# Mutating a nanobody against FAD:protein FMN transferase

Target, FAD:protein FMN transferase from Parabacteroides: MAYSNYYAASGLFHGSMSSVMGTQFDILMVGSDPRLLGTVWEKVESEVQRLDKMLNRFDPESEVSFVNREAGHYPVTVGEELWNILLNCKRYNELTEGYFDITLQGFDQVLLTEEDKSIFFFSESLHIDLGGYGKGYALAKIRELLEENGIGKALVNFGNSSVLAVGTHPCGEYWPVGLDNPFTKERIADLKLCDSSLSTSGNMPSHPRHIVNPHTGTFVEDKKMVSVVSKDPVVAEILTTAFMICDDERVPVIASQFDIYEKHVYKL

Starting nanobody binder, numbered sequentially along the chain: EVQLVESGGGLVQAGGSLRLSCVASGIDFSSDRYAWYRQPPGNERDWVATIEGSDTYYADSVKGRFTVSRDNAKNTLYLQMNSLEPEDTATYYCWDKIFPIWGQGTLVTVSS

The predicted pose of the binder on its target:
């Protein structure tokens, strides 16, 4: 269900969608032209829905679902956008020492062929899962839409797990974002975002074993949460997954491959 | 301007009741993911209660004693606090999760 409202006295536009990419979506835009903001909201809504339909492996009609059904049988040609996503995921797999891995088993089990932009699985049991990439990618696309339309102050939020901050809050020098312990609900950190992106990852009461170590094939069971703040929302997204998995001593080594502002590991 | 302003705090005897209010201006409470937090003297802010649509959630320490509600016509969020204990002493803040803004706080002191 989608909702929007414009608060004329404060120049604030709020748009929301329930149950997209597995969470609540909210966007707040600052501006004096409600028709422009409404038009931008419609573009944001369409883009998020388009990406969900491309990347959602639980939607039988999605491109990723087609790949998962067929790529174990023959090379599947994919569209240009998914092809570029797959190439980026392979690069991030390498840069994270294999800890970010959409295959959950290793990219050596997948053949990417540039000539026809195809993907082939060497095992019929293999599948790809873009759950650790998709929200960050959506935020990057939304940032482009906001820039193209001259929106200089905005906050874009996938359930506080993936957040994009453009400019500053209208009432201050930054966008404040609170991180709460998902088990106790207590505030564990207060973050200040300005022209930056936040991602968080961690074990959840509703999904206590949803993060898989691709090197061992086992679930991450530690009660912890990871946050990463960077300019690039995709980088923030993939690193929170990697840092949930890797040994603590590997975090600074992997982090040095990327341009990030902050990283934290919180014991829950 | 966007503001949240809490009121209704004060000194109350243990076992007593208070009703806190949070009034919004420049935005409203109809869109509707709000929380109450409290900050005991010298400590961090603790979560107290959340209202999301028609759903309410409470910290274990206040469950059964506190009730969060809102009146959209008055653009006001409420926290009804019953059976108050000295450990409920704190500055109470309302928080808008969507526009991420804190109120200024209202002090509640519960004497034994």
């Amino acid at each position: 269900m989608a909702y929007s409202n414009y608060y004329a006295a404060s120049g604030l536009f709020h748009g929301s969608m329930s149950s997209v990419m597995g969470t609540q979506f909210d966007i707040l835009m600052v501006g004096s032209d409600p028709r422009l903001l409404g038009t931008v909201w419609e573009k944001v809504e369409s883009e998020v829905q388009r990406l969900d339909k491309m990347l959602n492996r639980f939607d039988p009609e999605s491109e990723v679902s087609f790949v998962n059904r067929e790529a174990g049988h023959y090379p599947v040609t994919v569209g240009e956008e998914l092809w570029n996503i797959l190439l980026n995921c392979k690069r991030y797999n390498e840069l994270t020492e294999g800890y970010f891995d959409i295959t959950l088993q290793g990219f050596d089990q997948v053949l990417l062929t540039e000539e026809d932009k195809s993907i082939f699985f060497f095992s019929e049991s293999l599948h790809i899962d873009l759950g650790g990439y998709g929200k960050g990618y959506a935020l990057a696309k939304i940032r482009e839409l906001l820039e193209e339309n001259g929106i200089g102050k905005a906050l874009v939020n996938f359930g506080n797990s993936s957040v994009l901050a453009v400019g500053t809050h209208p009432c201050g020098e930054y966008w404040p974002v609170g991180l709460d312990n998902p088990f106790t609900k207590e505030r564990i950190a207060d973050l200040k975002l300005c022209d930056s992106s936040l991602s968080t990852s961690g074990n959840m009461p509703s999904h206590p074993r949803h993060i898989v170590n691709p090197h061992t094939g086992t679930f991450v069971e530690d009660k912890k949460m990871v946050s990463v703040v960077s300019k690039d929302p995709v980088v923030a997204e993939i690193l929170t997954t990697a840092f949930m998995i890797c040994d603590d001593e590997r975090v600074p080594v992997i982090a040095s491959q990327f341009d990030i502002y902050e990283k934290h590991v919180y014991k829950l | 301007e966007v503001q949240l302003v809490e009121s209704g705090g004060g000194l109350v005897q243990a076992g007593g009741s208070l009703r806190l209010s949070c009034v919004a201006s420049g935005i409203d409470f109809s869109s509707d993911r709000y929380a109450w937090y409290r900050q005991p003297p010298g400590n961090e802010r603790d979560w107290v209660a959340t209202i999301e649509g028609s759903d309410t959630y409470y910290a274990d320490s206040v469950k059964g004693r506190f009730t969060v509600s809102r009146d959209n016509a008055k653009n006001t969020l409420y926290l009804q606090m019953n059976s108050l204990e000295p450990e409920d002493t704190a500055t109470y803040y309302c928080w808008d999760k969507i526009f991420p803004i804190w109120g200024q706080g209202t002090l509640v002191t519960v004497s034994s």

All structures and binding outcomes here are computed predictions rather than laboratory measurements.

## Round 1: asparagine in place of Ile98, valine in place of Pro100

How do these binder mutations change affinity for the target?

Result: They are predicted to lower it, so the starting design remains the baseline. In the binder's CDR3 loop, Ile98 rests against target His14 and Asp26, and Pro100 against target Leu155 and Pro176. The variant has no reliable placement, and the two effects cannot be separated.

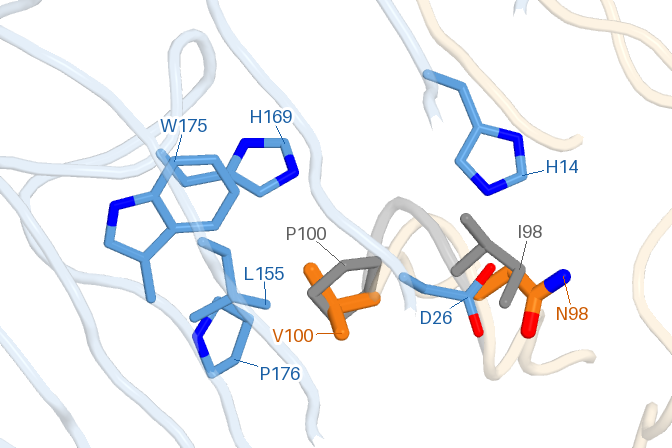
Asparagine in place of Ile98 and valine in place of Pro100 (old gray, new orange), with target His14, Asp26, Leu155 and Pro176 (blue). Throughout, dashed lines are the polar contacts of just the one model drawn; some don't hold up in repeat predictions, and the text doesn't count them.

## Round 2: lysine in place of Gly26, proline in place of Trp95

Does this variant enhance binding?

Result: No, predicted binding falls sharply. The baseline's Gly26 makes a backbone hydrogen bond to target Ser10, and its Trp95 lies against target Pro176. The variant's position is uncertain; losing either glycine's flexibility or tryptophan's broad ring could be responsible.

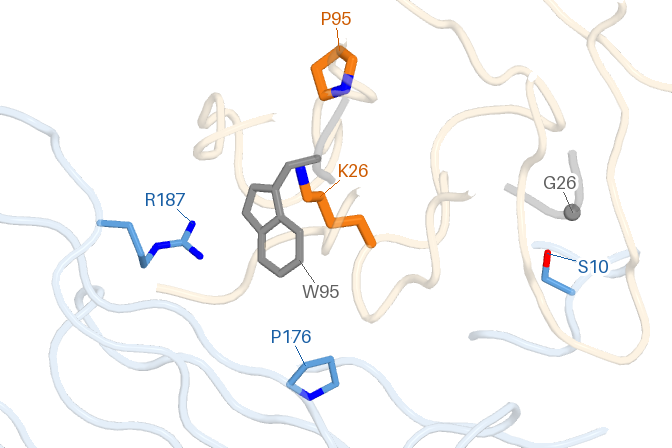
Lysine in place of Gly26 and proline in place of Trp95, with target Ser10, Pro176 and Arg187.

## Round 3: proline in place of Asp32, tyrosine in place of Arg33

In the model, does this pair tighten or loosen the complex?

Result: It tightens the modelled complex, and both mutations enter the baseline. Neither original CDR1 residue touches the target steadily, nor does Pro32. Binder Tyr33, however, hydrogen-bonds to target Asp180, and binder Pro100 gains contact with target Trp175. A tyrosine hydroxyl suits a carboxylate, though Pro32 may also help by stiffening the loop.

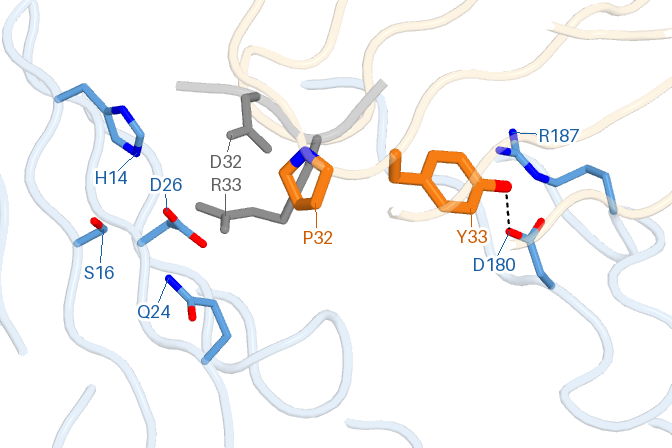
Proline in place of Asp32 and tyrosine in place of Arg33, with target Asp26, Asp180 and Arg187.

## Round 4: asparagine in place of Asp28, isoleucine in place of Trp95

True or false: these mutations would favor binding relative to the baseline?

Result: False; they are predicted to disfavor it strongly. Binder Asp28 normally meets target Tyr7, while binder Trp95 covers target Pro176. A charge and an aromatic ring disappear together, and no dependable structure shows which matters more.

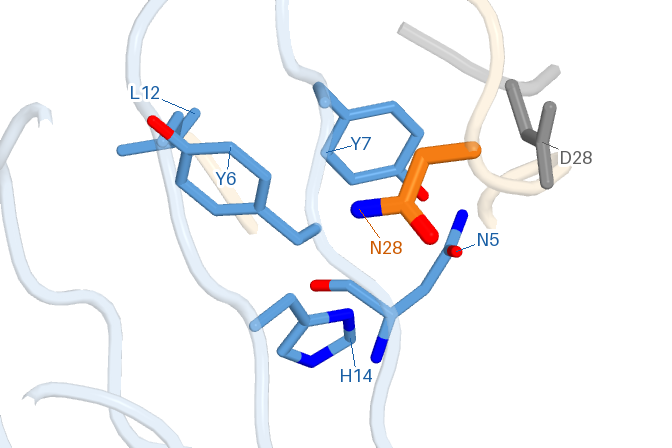
Asparagine in place of Asp28, overlaid on the baseline pose near target Asn5 and Tyr7.

## Round 5: asparagine in place of Tyr33

Does this mutation favor or disfavor binding?

Result: It disfavors predicted binding. The hydrogen bond to target Asp180 disappears, and binder Asn33 finds no lasting partner. Asparagine can donate hydrogen bonds but probably lacks tyrosine's reach.

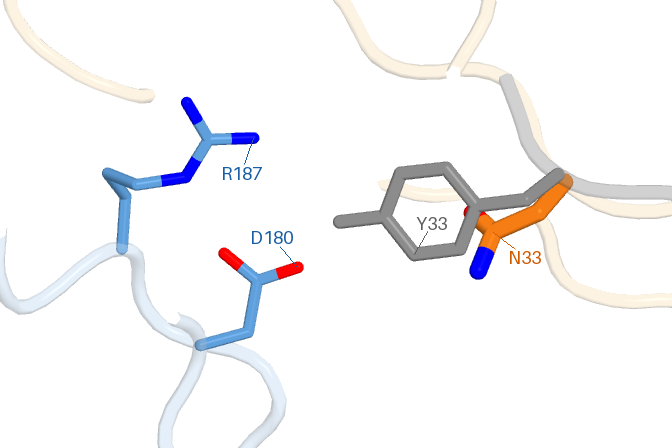
Asparagine in place of Tyr33, with target Asp180 and Arg187.

## Round 6: serine in place of Tyr57

Does this CDR2 mutation sacrifice binding strength?

Result: No, predicted strength is roughly preserved, and the baseline keeps Tyr57. Serine still touches target Lys185, suggesting that the ring is dispensable. Binder Ser30 also gains a hydrogen bond to target Tyr7, without evident net benefit.

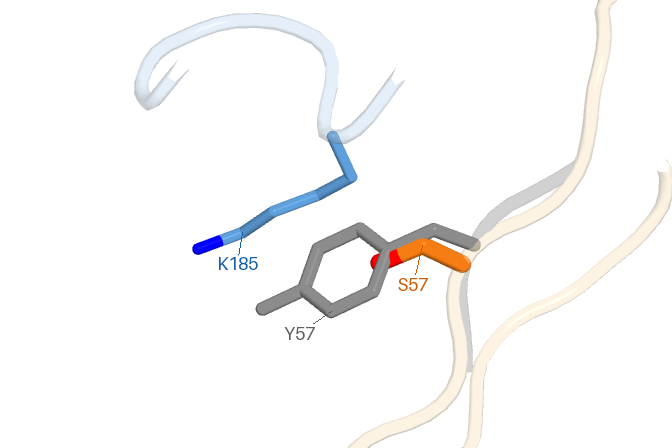
Serine in place of Tyr57, with target Lys185.

## Round 7: serine in place of both Tyr57 and Lys97

How do the two serines change affinity?

Result: Predicted affinity drops steeply. In the baseline, Tyr57 contacts target Lys185 and Lys97 contacts target Asn160; the variant cannot be placed with confidence. Since Ser57 alone is tolerated, losing Lys97 is the likelier cause, though the combination could matter.

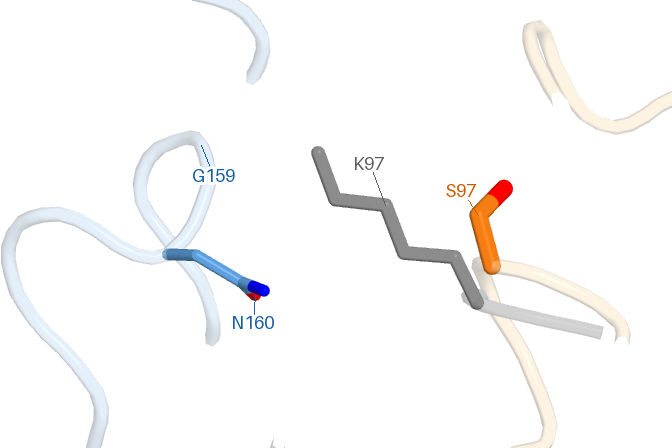
Serine in place of Lys97, overlaid on the baseline pose near target Gly159 and Asn160.

## Round 8: methionine in place of Pro100

Does the methionine variant enhance binding?

Result: No, it greatly reduces modelled binding. Methionine still meets target Leu155 and Pro176 and adds Val177, but loses Trp175 and the backbone hydrogen bond to His169. Binder Lys97 and Phe99 also part from target Asn160 and His14, respectively. Proline's rigid ring may hold CDR3 in shape.

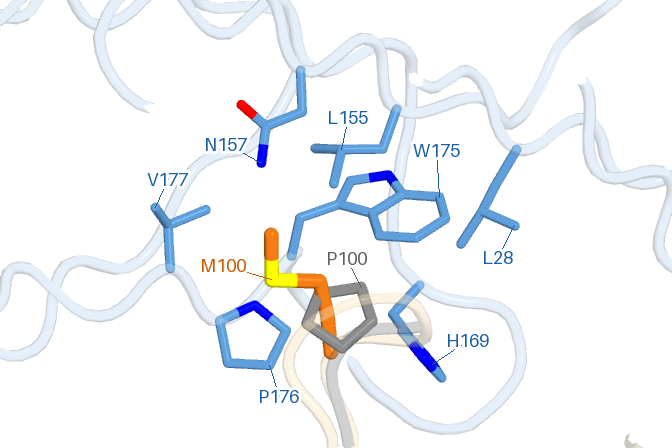
Methionine in place of Pro100, with target Leu155, His169, Trp175, Pro176 and Val177.

## Round 9: alanine in place of Asp28

Does alanine tighten or loosen the modelled complex?

Result: The model shows a looser complex. Binder Ala28 stays against target Tyr7 and even adds a backbone hydrogen bond to it, so the contacts do not explain the decline.

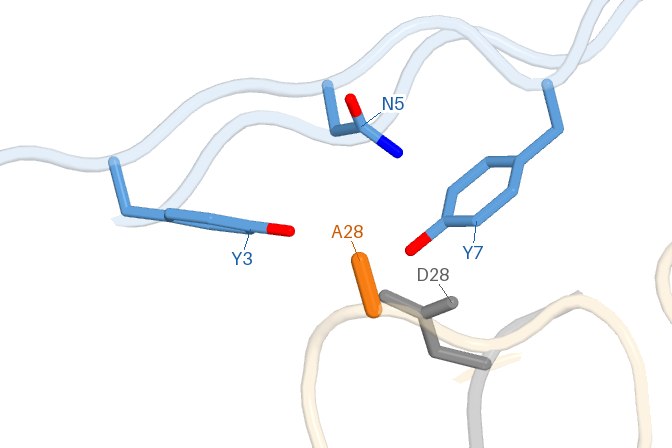
Alanine in place of Asp28, with target Tyr3, Asn5 and Tyr7.

## Round 10: arginine in place of Tyr33, serine in place of Tyr57

True or false: this pair would favor binding?

Result: False; expected binding is much weaker. The mutated positions lose their hold on target Asp180 and Lys185, while binder Asp28 and Phe99 separate from target Tyr7 and His14. Rounds 5 and 6 point toward the loss of Tyr33. Despite its positive charge, arginine forms no steady salt bridge with target Asp180.

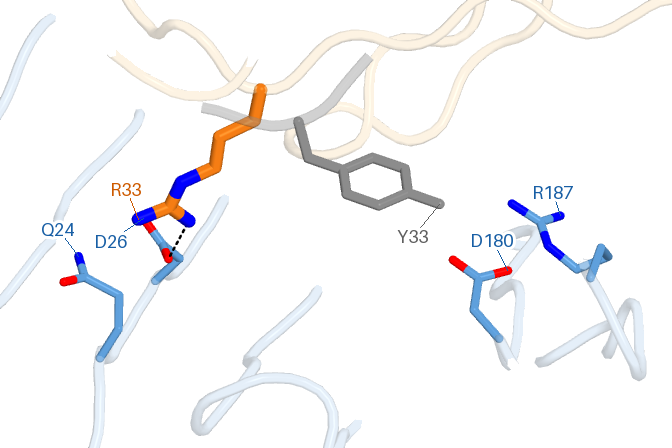
Arginine in place of Tyr33, with target Asp26, Asp180 and Arg187.

## Round 11: tyrosine in place of Asp28

Is binding favored or disfavored by tyrosine here?

Result: It is heavily disfavored in the prediction. Binder Asp28 sits against target Tyr7, whereas the variant has no convincing bound arrangement. Given alanine's milder setback, added bulk may compound the loss of the carboxylate.

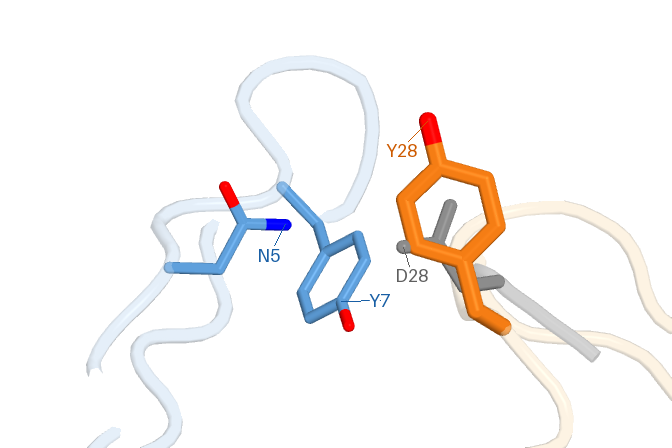
Tyrosine in place of Asp28, with target Asn5 and Tyr7.

## Round 12: glutamine in place of Pro100

Does glutamine sacrifice binding strength?

Result: Yes, much predicted strength is lost, and the binding geometry becomes uncertain. Binder Pro100 nestles against target Leu155, Trp175 and Pro176. Like methionine, glutamine removes the backbone constraint, and its polar amide probably suits this hydrophobic patch poorly.

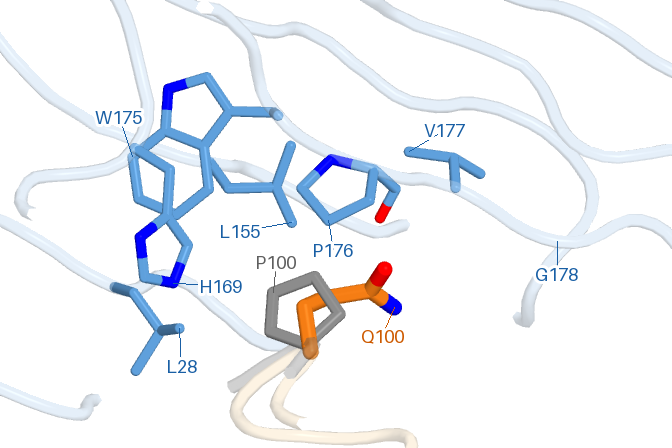
Glutamine in place of Pro100, with target Leu155, His169, Trp175 and Pro176.

## Round 13: leucine in place of Phe99

How does this mutation change affinity?

Result: It lowers computed affinity substantially. Binder Phe99 presses against target Tyr7, Leu12, His14 and Leu28, with a backbone hydrogen bond to His169. Leucine only grazes target Leu12, Leu28, His169 and Trp175. Hydrophobicity alone seems insufficient without the larger, flat ring.

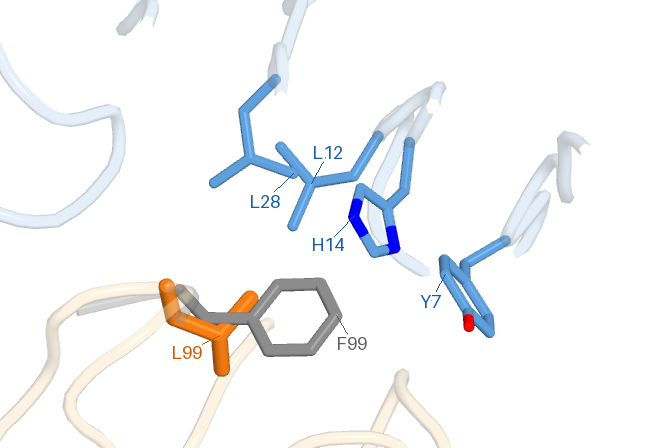
Leucine in place of Phe99, with target Tyr7, Leu12, His14 and Leu28.

## Round 14: leucine in place of Asp28, aspartate in place of Tyr57

Does this double mutation enhance binding?

Result: No, predicted binding is far weaker, with no trustworthy pose. The original residues touch target Tyr7 and Lys185, respectively. An aspartate might attract that lysine, but any benefit is apparently outweighed, perhaps by the loss of binder Asp28.

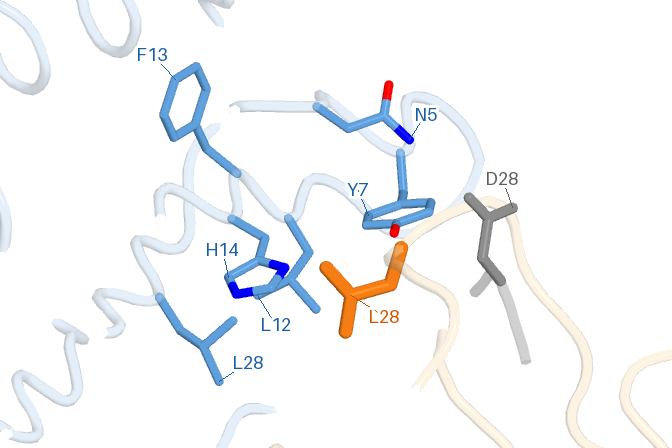
Leucine in place of Asp28, overlaid on the baseline pose near target Tyr7, Leu12 and His14.

## Round 15: leucine in place of Ile98

Does this mutation tighten or loosen the modelled complex?

Result: The model shows a tighter complex, and Leu98 joins the baseline. Binder Ile98 touches only target His14, while leucine also reaches Asp26, although binder Phe99 loses its contact with that histidine. Moving the side chain's branch farther from the backbone may improve the fit.

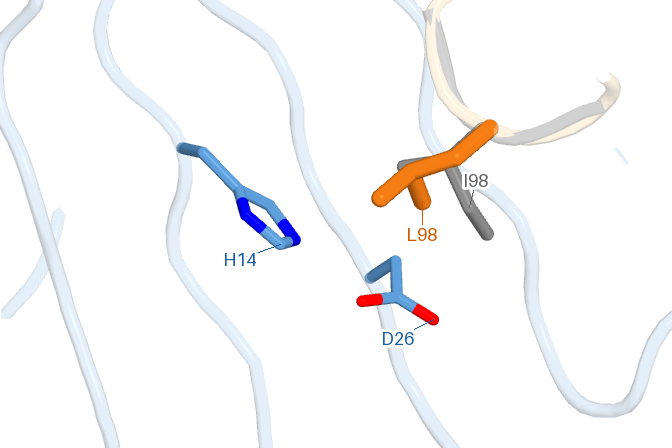
Leucine in place of Ile98, with target His14 and Asp26.

## Round 16: phenylalanine in place of both Asp28 and Tyr33

True or false: the two phenylalanines would favor binding?

Result: False; predicted binding suffers badly, and the variant's placement is unresolved. In this baseline, Asp28 hydrogen-bonds to target Tyr7, and Tyr33 to target Asp180. Phenylalanine side chains can supply neither bond, which plausibly explains the loss.

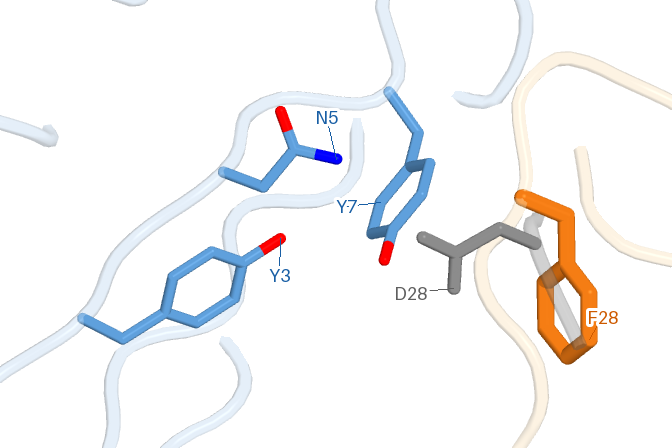
Phenylalanine in place of Asp28, overlaid on the baseline pose near target Tyr3, Asn5 and Tyr7.

## Round 17: isoleucine in place of Leu98, proline in place of Phe99

Do these mutations favor or disfavor binding?

Result: They strongly disfavor predicted binding, leaving no credible pose. Isoleucine reverses round 15, while proline removes the ring lying against target Tyr7, Leu12 and Leu28. Proline might also disturb the backbone hydrogen bond to target His169.

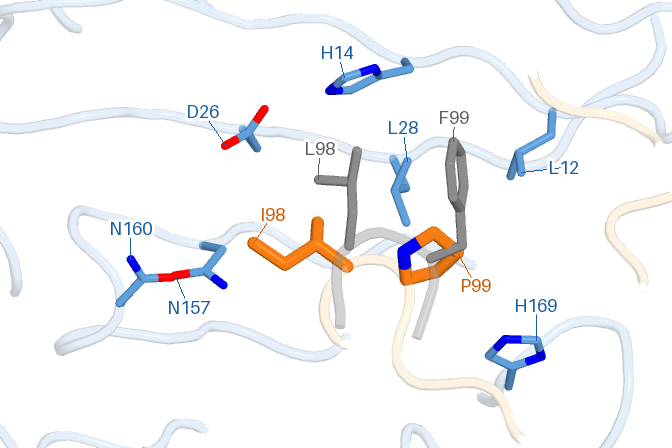
Isoleucine in place of Leu98 and proline in place of Phe99, overlaid on the baseline pose near target Leu12, His14, Asp26 and His169.

## The final design

The best design comes from round 15 and carries Pro32, Tyr33 and Leu98. It is predicted to bind far better than the start, with a confidently modelled interface.

Final sequence: EVQLVESGGGLVQAGGSLRLSCVASGIDFSSPYYAWYRQPPGNERDWVATIEGSDTYYADSVKGRFTVSRDNAKNTLYLQMNSLEPEDTATYYCWDKLFPIWGQGTLVTVSS

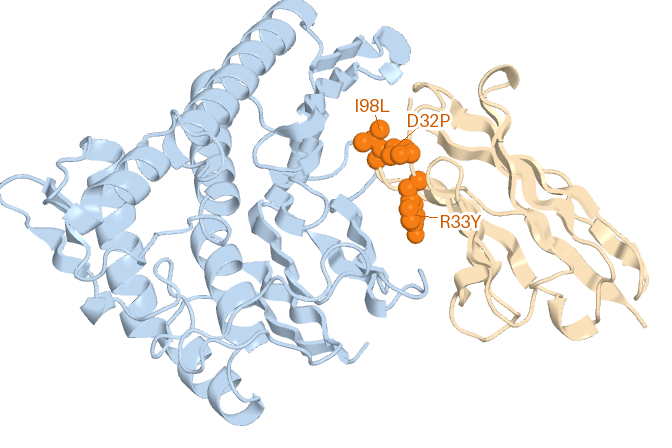
The final complex, with the target pale blue, the binder pale orange and its mutated side chains as orange spheres.

## What this target wants from a binder

The predictions favor a closely fitted hydrophobic CDR3. Binder Leu98 meets target His14 and Asp26; aromatic Phe99 covers target Tyr7, Leu12 and Leu28; and rigid Pro100 lies against target Leu155, Trp175 and Pro176. Binder positions 99 and 100 also make backbone hydrogen bonds to target His169.

In CDR1, they favor specific polar partners: a small, acidic Asp28 for target Tyr7, and Tyr33, with its far-reaching hydroxyl, for target Asp180. Binder Pro32 is retained, but its own contribution is unknown. Binder position 57, beside target Lys185, tolerates serine as a lone mutation.

The predictions argue against flexible replacements for binder Pro100, a smaller side chain at 99, shortening Tyr33, or exchanging Asp28 for alanine or a bulky ring. Binder Gly26, Trp95 and Lys97 seem worth keeping too, although that evidence comes only from paired mutations.